The target is a CMP/dCMP-type deaminase domain-containing protein from Micromonosporaceae.

Target sequence: MELTERALIQAAAAVARLRRHGDRHTVAAAVLSPDGRVFTGVDVRRGGGPAGIAGAERAAGSAADVGGACAEVVAVGTAATQGVRELRTIVTVGDRGRQVREPCADCRRLLAELFPDLRIILGTPEEPYVMTVAELSVRQP

Starting nanobody, numbered sequentially along the chain: QVQLVETGGGLVQPGGSLRLSCTASGFSLDHSLMTWYRQAPGKQRELVAVIIIIFGITNYTDSVRGRFTISRDNTKNMVYLQMNSLKPEDTAVYYCNVHDSSSWGQGTQVTVSS

Folding the sequences together gives this model.
Amino acid sequence: MELTERALIQAAAAVARLRRHGDRHTVAAAVLSPDGRVFTGVDVRRGGGPAGIAGAERAAGSAADVGGACAEVVAVGTAATQGVRELRTIVTVGDRGRQVREPCADCRRLLAELFPDLRIILGTPEEPYVMTVAELSVRQP
Amino acid sequence: QVQLVETGGGLVQPGGSLRLSCTASGFSLDHSLMTWYRQAPGKQRELVAVIIIIFGITNYTDSVRGRFTISRDNTKNMVYLQMNSLKPEDTAVYYCNVHDSSSWGQGTQVTVSS
Repeated sequence: MELTERALIQAAAAVARLRRHGDRHTVAAAVLSPDGRVFTGVDVRRGGGPAGIAGAERAAGSAADVGGACAEVVAVGTAATQGVRELRTIVTVGDRGRQVREPCADCRRLLAELFPDLRIILGTPEEPYVMTVAELSVRQP
Repeated sequence: QVQLVETGGGLVQPGGSLRLSCTASGFSLDHSLMTWYRQAPGKQRELVAVIIIIFGITNYTDSVRGRFTISRDNTKNMVYLQMNSLKPEDTAVYYCNVHDSSSWGQGTQVTVSS
């Protein structure tokens, strides 16, 4: 639904703006369960910027190649702590919510294994679209 | 048991107002994305408004934007739909639900007629 997807982007954006501190917690995710509950998370990185690992060079890989906890994993973990086993939709945002982001390679792989029917909101805040995590994993293995 | 009960419907003249209530029992609305839907005779159920309770984030369909307001009262575990400037095309049974739930209550009838 367009209204619910817009609301989920706004929730992630609100958390991104509320919890950002300098260059920490600049990425936030929101997840929606089938029973209508919303959970959020911010990225957890080692210090020193988006990758969070000083001196460890990721090749052309994503932040997941260097470790850390992506906002998506934190949001899924928050839902799991509340006993939520099924997930319907997830969105990840950066840049104070102005940017919708794709999950990193490790997050895509994990989500595809655990929740292949999970819907991921992609695109931009102005023109969002949805793919399942399974579909995205085929496109970006 | 988890239940959602709609109240507040009635017969009203065009231009009038009604306030619908949705009472939740058996669970807390705190993390909920709550929705109001409506279904006119012979039509599919359509989404009208949404609220994410903990953030107070709201969204509306274009046909009701500016006339309807969804809100919450967390102390009473309730969600409201304030409907102003009602039109005959707003006549429908109104339902509240948690998003993506297949379990529907009886709804509350709103009839806008001169």

All structures and outcomes here are computed rather than measured, so real binding may differ.

## Design 1

Q: What does Ile57→Asn do in the binder's CDR2?

A: Predicted affinity falls sharply, and no reliable binding pose emerges. Ile57 lies against Ala7, Gln10 and Ala11 on a target helix. Asparagine is similar in size but polar, and the alanine methyl groups offer its amide no hydrogen-bond partner, so this spot probably prefers a nonpolar side chain.

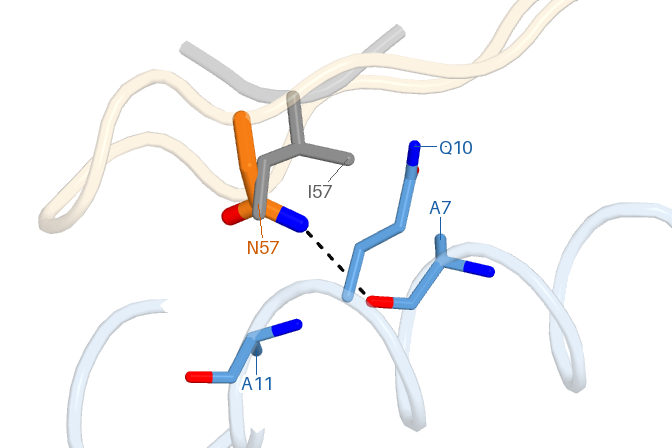
Ile57→Asn beside target Ala7, Gln10 and Ala11, with the old side chain gray, the new one orange and target residues blue. In every panel, a dashed line is a polar contact in that particular model; the discussion ignores those that don't recur across predictions.

## Design 2

Q: How does His31→Ser + Leu33→Ile + Asp100→Val compare with the parent?

A: It scores far below, with no dependable pose. In CDR1, His31 rests on target Arg37 and Phe39 and hydrogen-bonds to the backbone of Val38. Its neighbor Leu33 contacts target Thr4, Leu32 and Val38 and pairs backbones with Gly36. In CDR3, Asp100 forms a salt bridge with target Arg88. Serine is shorter, isoleucine branches nearer the backbone and valine is uncharged, but their effects cannot be separated.

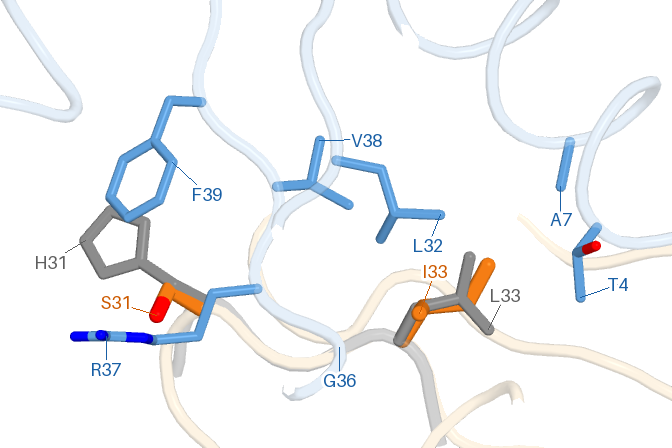
Leu33→Ile and His31→Ser with target Thr4, Ala7, Leu32 and Gly36 through Phe39.

## Design 3

Q: What follows from Val50→Phe in CDR2?

A: The modelled interface deteriorates severely, leaving the binder's placement uncertain. Val50 sits against target Leu3, as does the framework's Leu47. Phenylalanine is also hydrophobic, so the likely difficulty is fitting a large ring into a space suited to valine.

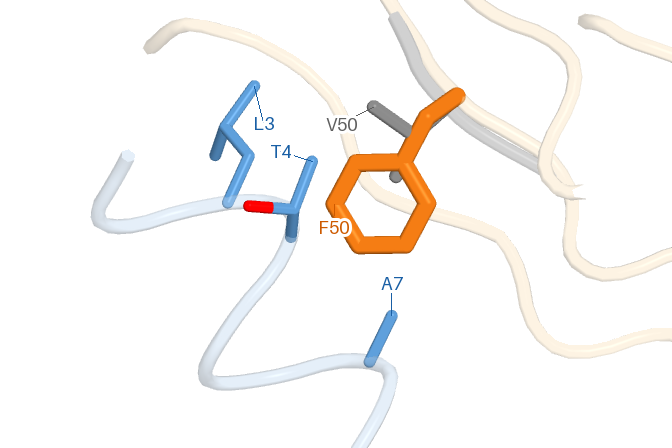
Val50→Phe laid onto the parent's pose, with target Leu3, Thr4 and Ala7.

## Design 4

Q: What is the effect of Val50→Asp + Phe55→Arg + Asn59→Lys?

A: The combination is predicted to impair binding greatly and yields no credible pose. In the parent, Val50 and Asn59 contact target Leu3, Asn59 hydrogen-bonds to Gln10, and Phe55 covers Ala11, Val15 and Thr40. Burying charges against this mostly nonpolar surface is probably costly, though no single substitution can be blamed.

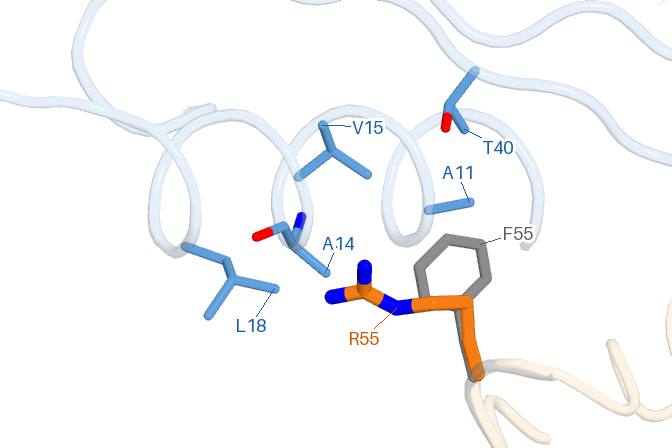
Phe55→Arg laid onto the parent's pose, with target Ala11, Ala14, Val15, Leu18 and Thr40.

## Design 5

Q: How does Leu33→Tyr + Phe55→Gly + Thr58→Leu fare?

A: It comes out far behind in the prediction, without a trustworthy pose. Tyrosine may crowd the space Leu33 fills between target Thr4, Leu32 and Val38, while glycine leaves no side chain to cover Ala11 and Val15. The binder's Thr58 only grazes target Gln10, so its contacts say little about its share.

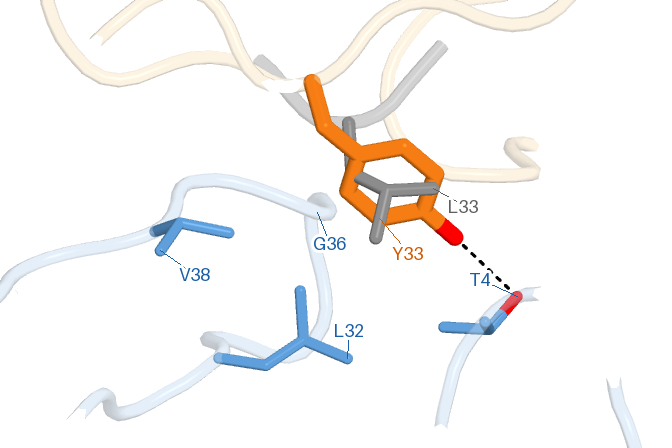
Leu33→Tyr with target Thr4, Leu32, Gly36 and Val38.

## Design 6

Q: What happens with Val98→Tyr + His99→Trp + Asp100→Tyr in CDR3?

A: Predicted affinity falls steeply, and the complex has no convincing arrangement. The parent's Val98 brushes target Asp35 and Gly36, His99 lies on Thr4 and Leu32, and Asp100 pairs with Arg88. A run of large aromatic residues may be more than this site can hold, but the individual effects are unresolved.

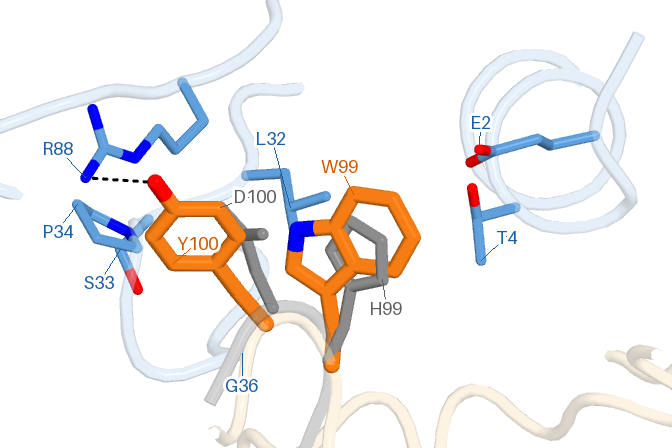
His99→Trp and Asp100→Tyr with target Glu2, Thr4, Leu32, Ser33, Pro34, Gly36 and Arg88.

## Design 7

Q: What does Phe55→Leu + Ile57→Val do to the interface?

A: The modelled interface improves, and this design becomes the parent. Leu55 still contacts target Ala11 and Val15 but gives up Thr40. Val57 keeps Gln10 and, in this structure, loses Ala7 and Ala11. The binder's Thr58 gains a backbone hydrogen bond to target Gln10. Smaller side chains that remain hydrophobic may let CDR2 settle better against the helix, with the credit belonging to the pair.

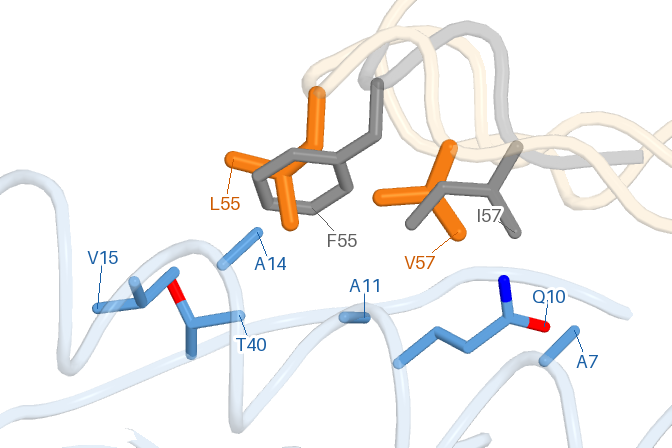
Phe55→Leu and Ile57→Val with target Ala7, Gln10, Ala11, Ala14, Val15 and Thr40.

## Design 8

Q: Where does His99→Asn stand against the parent?

A: It scores far below, and no well-defined pose remains. Asparagine can hydrogen-bond, but it lacks the flat ring that His99 presents to target Thr4 and Leu32. Since the bulkier tryptophan also appears in a low-scoring combination, the position may need a ring of about histidine's size.

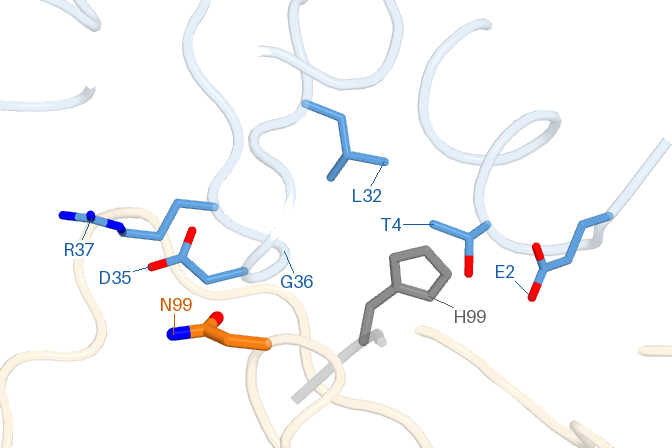
His99→Asn with target Glu2, Thr4, Leu32, Asp35, Gly36 and Arg37.

## Design 9

Q: What comes of His31→Gln + Ser32→Arg + Gly56→Asn?

A: Predicted affinity rises, and these substitutions are carried forward. Ser32 only skims target Gly36 and Arg37, whereas Arg32 forms a salt bridge with Asp35, hydrogen-bonds to its backbone and lies along Arg37 despite their like charges. Gln31 keeps target Arg37 and the backbone pairing with Val38, but loses Phe39 and histidine's additional hydrogen bond to Val38.

Binder position 56 makes no lasting target contact before or after. Elsewhere, the binder's Leu33 loses target Val38, and its Val98 loses Gly36. Arg32's new bonds are a plausible source of the gain, but this design does not isolate them.

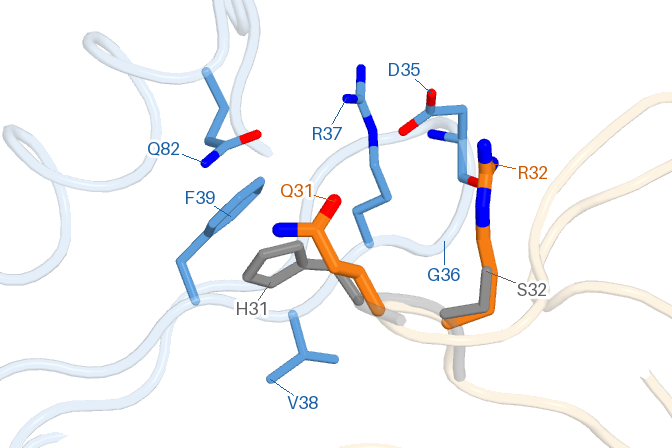
His31→Gln and Ser32→Arg with target Asp35 through Phe39 and Gln82.

## Design 10

Q: How does Arg32→Lys + Ile52→Leu + Leu55→Tyr perform?

A: It comes out behind in the prediction, and the pose shifts. Lys32 keeps the hydrogen bond to target Asp35's backbone and rests on Gly36 and Arg37, but makes no salt bridge. In CDR2, Ile52 contacts target Ala7, Leu8 and Val38, while Leu52 retains only Val38. Tyr55 leaves Ala11 and Val15 and just grazes Arg19 and Thr40.

The binder's Leu33 trades target Thr4, Leu32 and its Gly36 backbone bond for Ala7 and Leu8. A new hydrogen bond from Gln31 to target Gln82 apparently cannot make up for the disturbed fit.

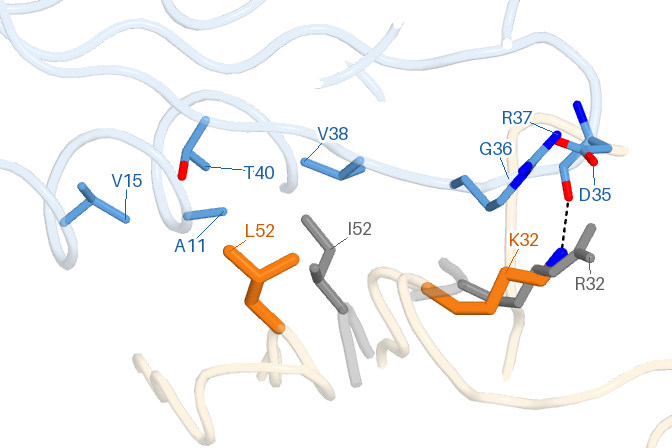
Arg32→Lys and Ile52→Leu with target Ala11, Val15, Asp35 through Val38 and Thr40.

## Design 11

Q: What does Ile52→Tyr do by itself?

A: It is predicted to impair binding severely. Tyr52 keeps target Val38 but exchanges Ala7 and Leu8 for Ala11. The binder's Leu55 loses Ala11 and Val15, and Thr58 loses its backbone bond to Gln10. New contacts from Leu33 to target Val38 and from Val50 to Ala7 do not compensate. The ring seems to take Leu55's place on Ala11 and pry CDR2 away from the helix.

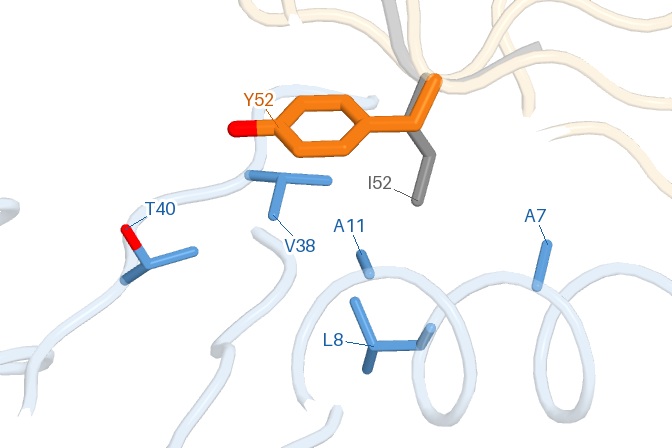
Ile52→Tyr with target Ala7, Leu8, Ala11, Val38 and Thr40.

## Design 12

Q: What is the result of Gln31→His + Arg32→Leu?

A: Predicted affinity is about unchanged, and the parent stays. His31 regains target Phe39 while holding Arg37 and the Val38 backbone bond. Leu32 in the binder lies on target Gly36 and Arg37, giving up the bonds to Asp35 but also removing the like-charge pairing. Leu33 recovers target Val38. These changes may cancel, which suggests that the salt bridge is replaceable.

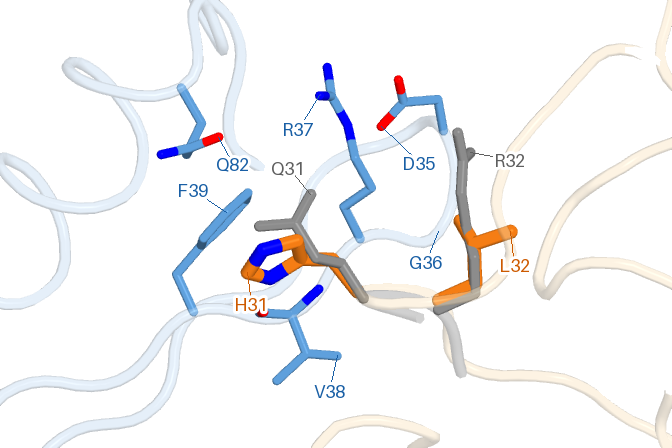
Gln31→His and Arg32→Leu with target Asp35 through Phe39 and Gln82.

## Design 13

Q: How does the binder respond to Leu33→Asn + Val50→Ser + Leu55→His?

A: The modelled interface deteriorates badly, with no reliable pose. Each substitution makes a hydrophobic contact more polar: Leu33 on target Thr4 and Leu32, Val50 on Leu3, and Leu55 on Ala11 and Val15. Lost nonpolar packing is the likely cause, though it cannot be assigned to one position.

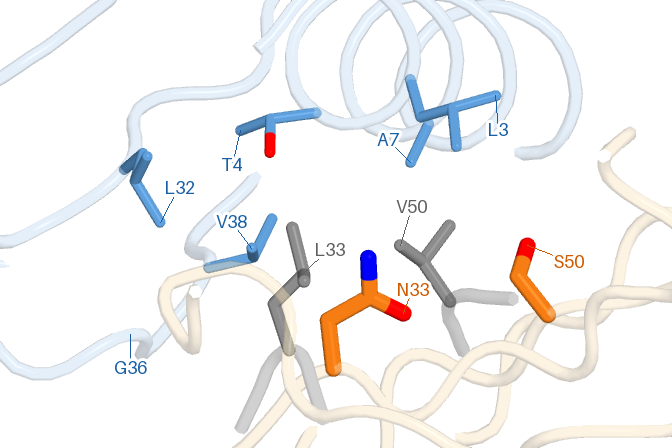
Leu33→Asn and Val50→Ser with target Leu3, Thr4, Ala7, Leu32, Gly36 and Val38.

## Design 14

Q: What about Leu33→Asn + Val57→Met?

A: The pair scores far below the parent, and its placement is unresolved. Asparagine again brings an amide to target Thr4 and Leu32. Methionine is nonpolar but longer than Val57, which in the current parent fits against target Ala7, Gln10 and Ala11. Asn33 is shared with the previous design, making it a suspect, but methionine could also contribute.

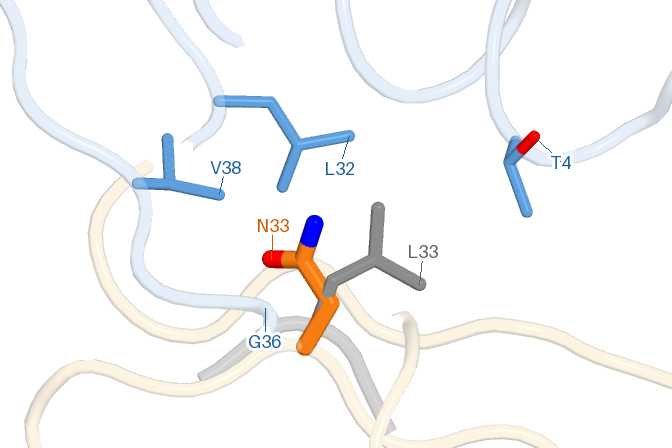
Leu33→Asn laid onto the parent's pose, with target Thr4, Leu32, Gly36 and Val38.

## Design 15

Q: What does Asp100→Gly do in CDR3?

A: It is predicted to improve binding and is kept. The salt bridge to target Arg88 disappears, and Gly100 only brushes Pro34. Next door, the binder's His99 gains a backbone-to-backbone hydrogen bond with target Gly36. Glycine's flexibility may let the loop make this bond, which valine and tyrosine in the earlier combinations would not offer. The salt bridge appears dispensable.

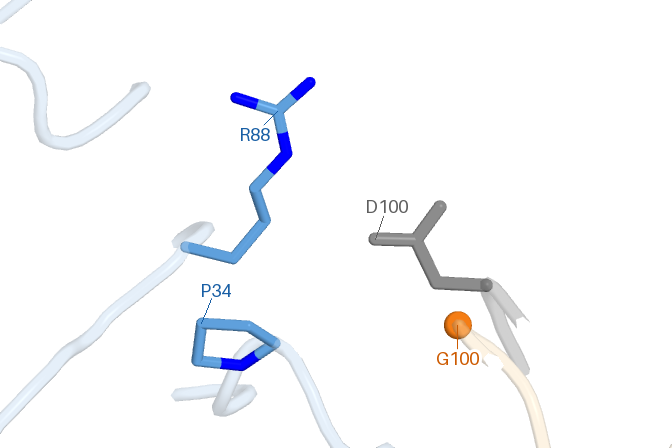
Asp100→Gly with target Pro34 and Arg88.

## The resulting binder

Design 15 is the best overall, scoring far above the start with a confidently modelled interface. It carries His31→Gln + Ser32→Arg + Phe55→Leu + Gly56→Asn + Ile57→Val + Asp100→Gly.

Final sequence: QVQLVETGGGLVQPGGSLRLSCTASGFSLDQRLMTWYRQAPGKQRELVAVIIIILNVTNYTDSVRGRFTISRDNTKNMVYLQMNSLKPEDTAVYYCNVHGSSSWGQGTQVTVSS

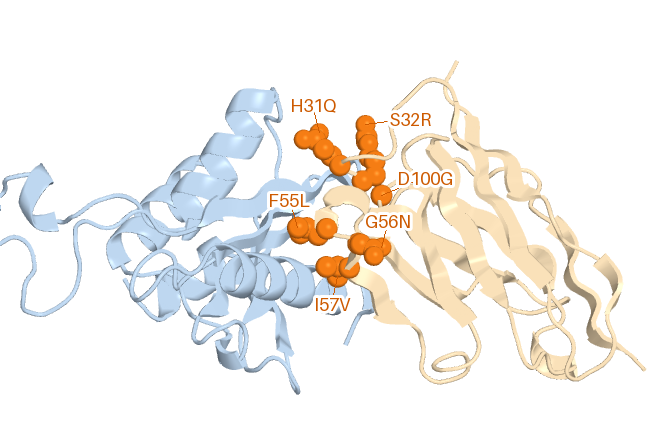
The final complex, with the target pale blue, the binder pale orange and side chains that differ from the start as orange spheres.

## What this target wants

Along the target helix from Leu3 to Val15, the predictions favor modestly sized hydrophobic side chains. The binder's Leu47 and Val50 meet Leu3, Ile52 bridges Ala7 and the strand residue Val38, Leu55 covers Ala11 and Val15, and Val57 lies on Ala7, Gln10 and Ala11. The binder's Thr58 and Asn59 add hydrogen bonds to target Gln10.

At the target strand, they favor backbone pairing, from binder position 31 to Val38 and from positions 33 and 99 to Gly36. Leucine at 33 and histidine at 99 also cover target Thr4 and Leu32, although position 33 is only ever varied in combination. Binder positions 31 and 32 are more tolerant, with Gln–Arg and His–Leu faring about equally, and glycine is favored over aspartate at 100.

The clearest things to avoid, according to the predictions, are aromatic rings at binder positions 50 and 52 and asparagine at 57 or 99. The combined designs also argue against charged or polar residues on the nonpolar patch and against a cluster of bulky residues in CDR3.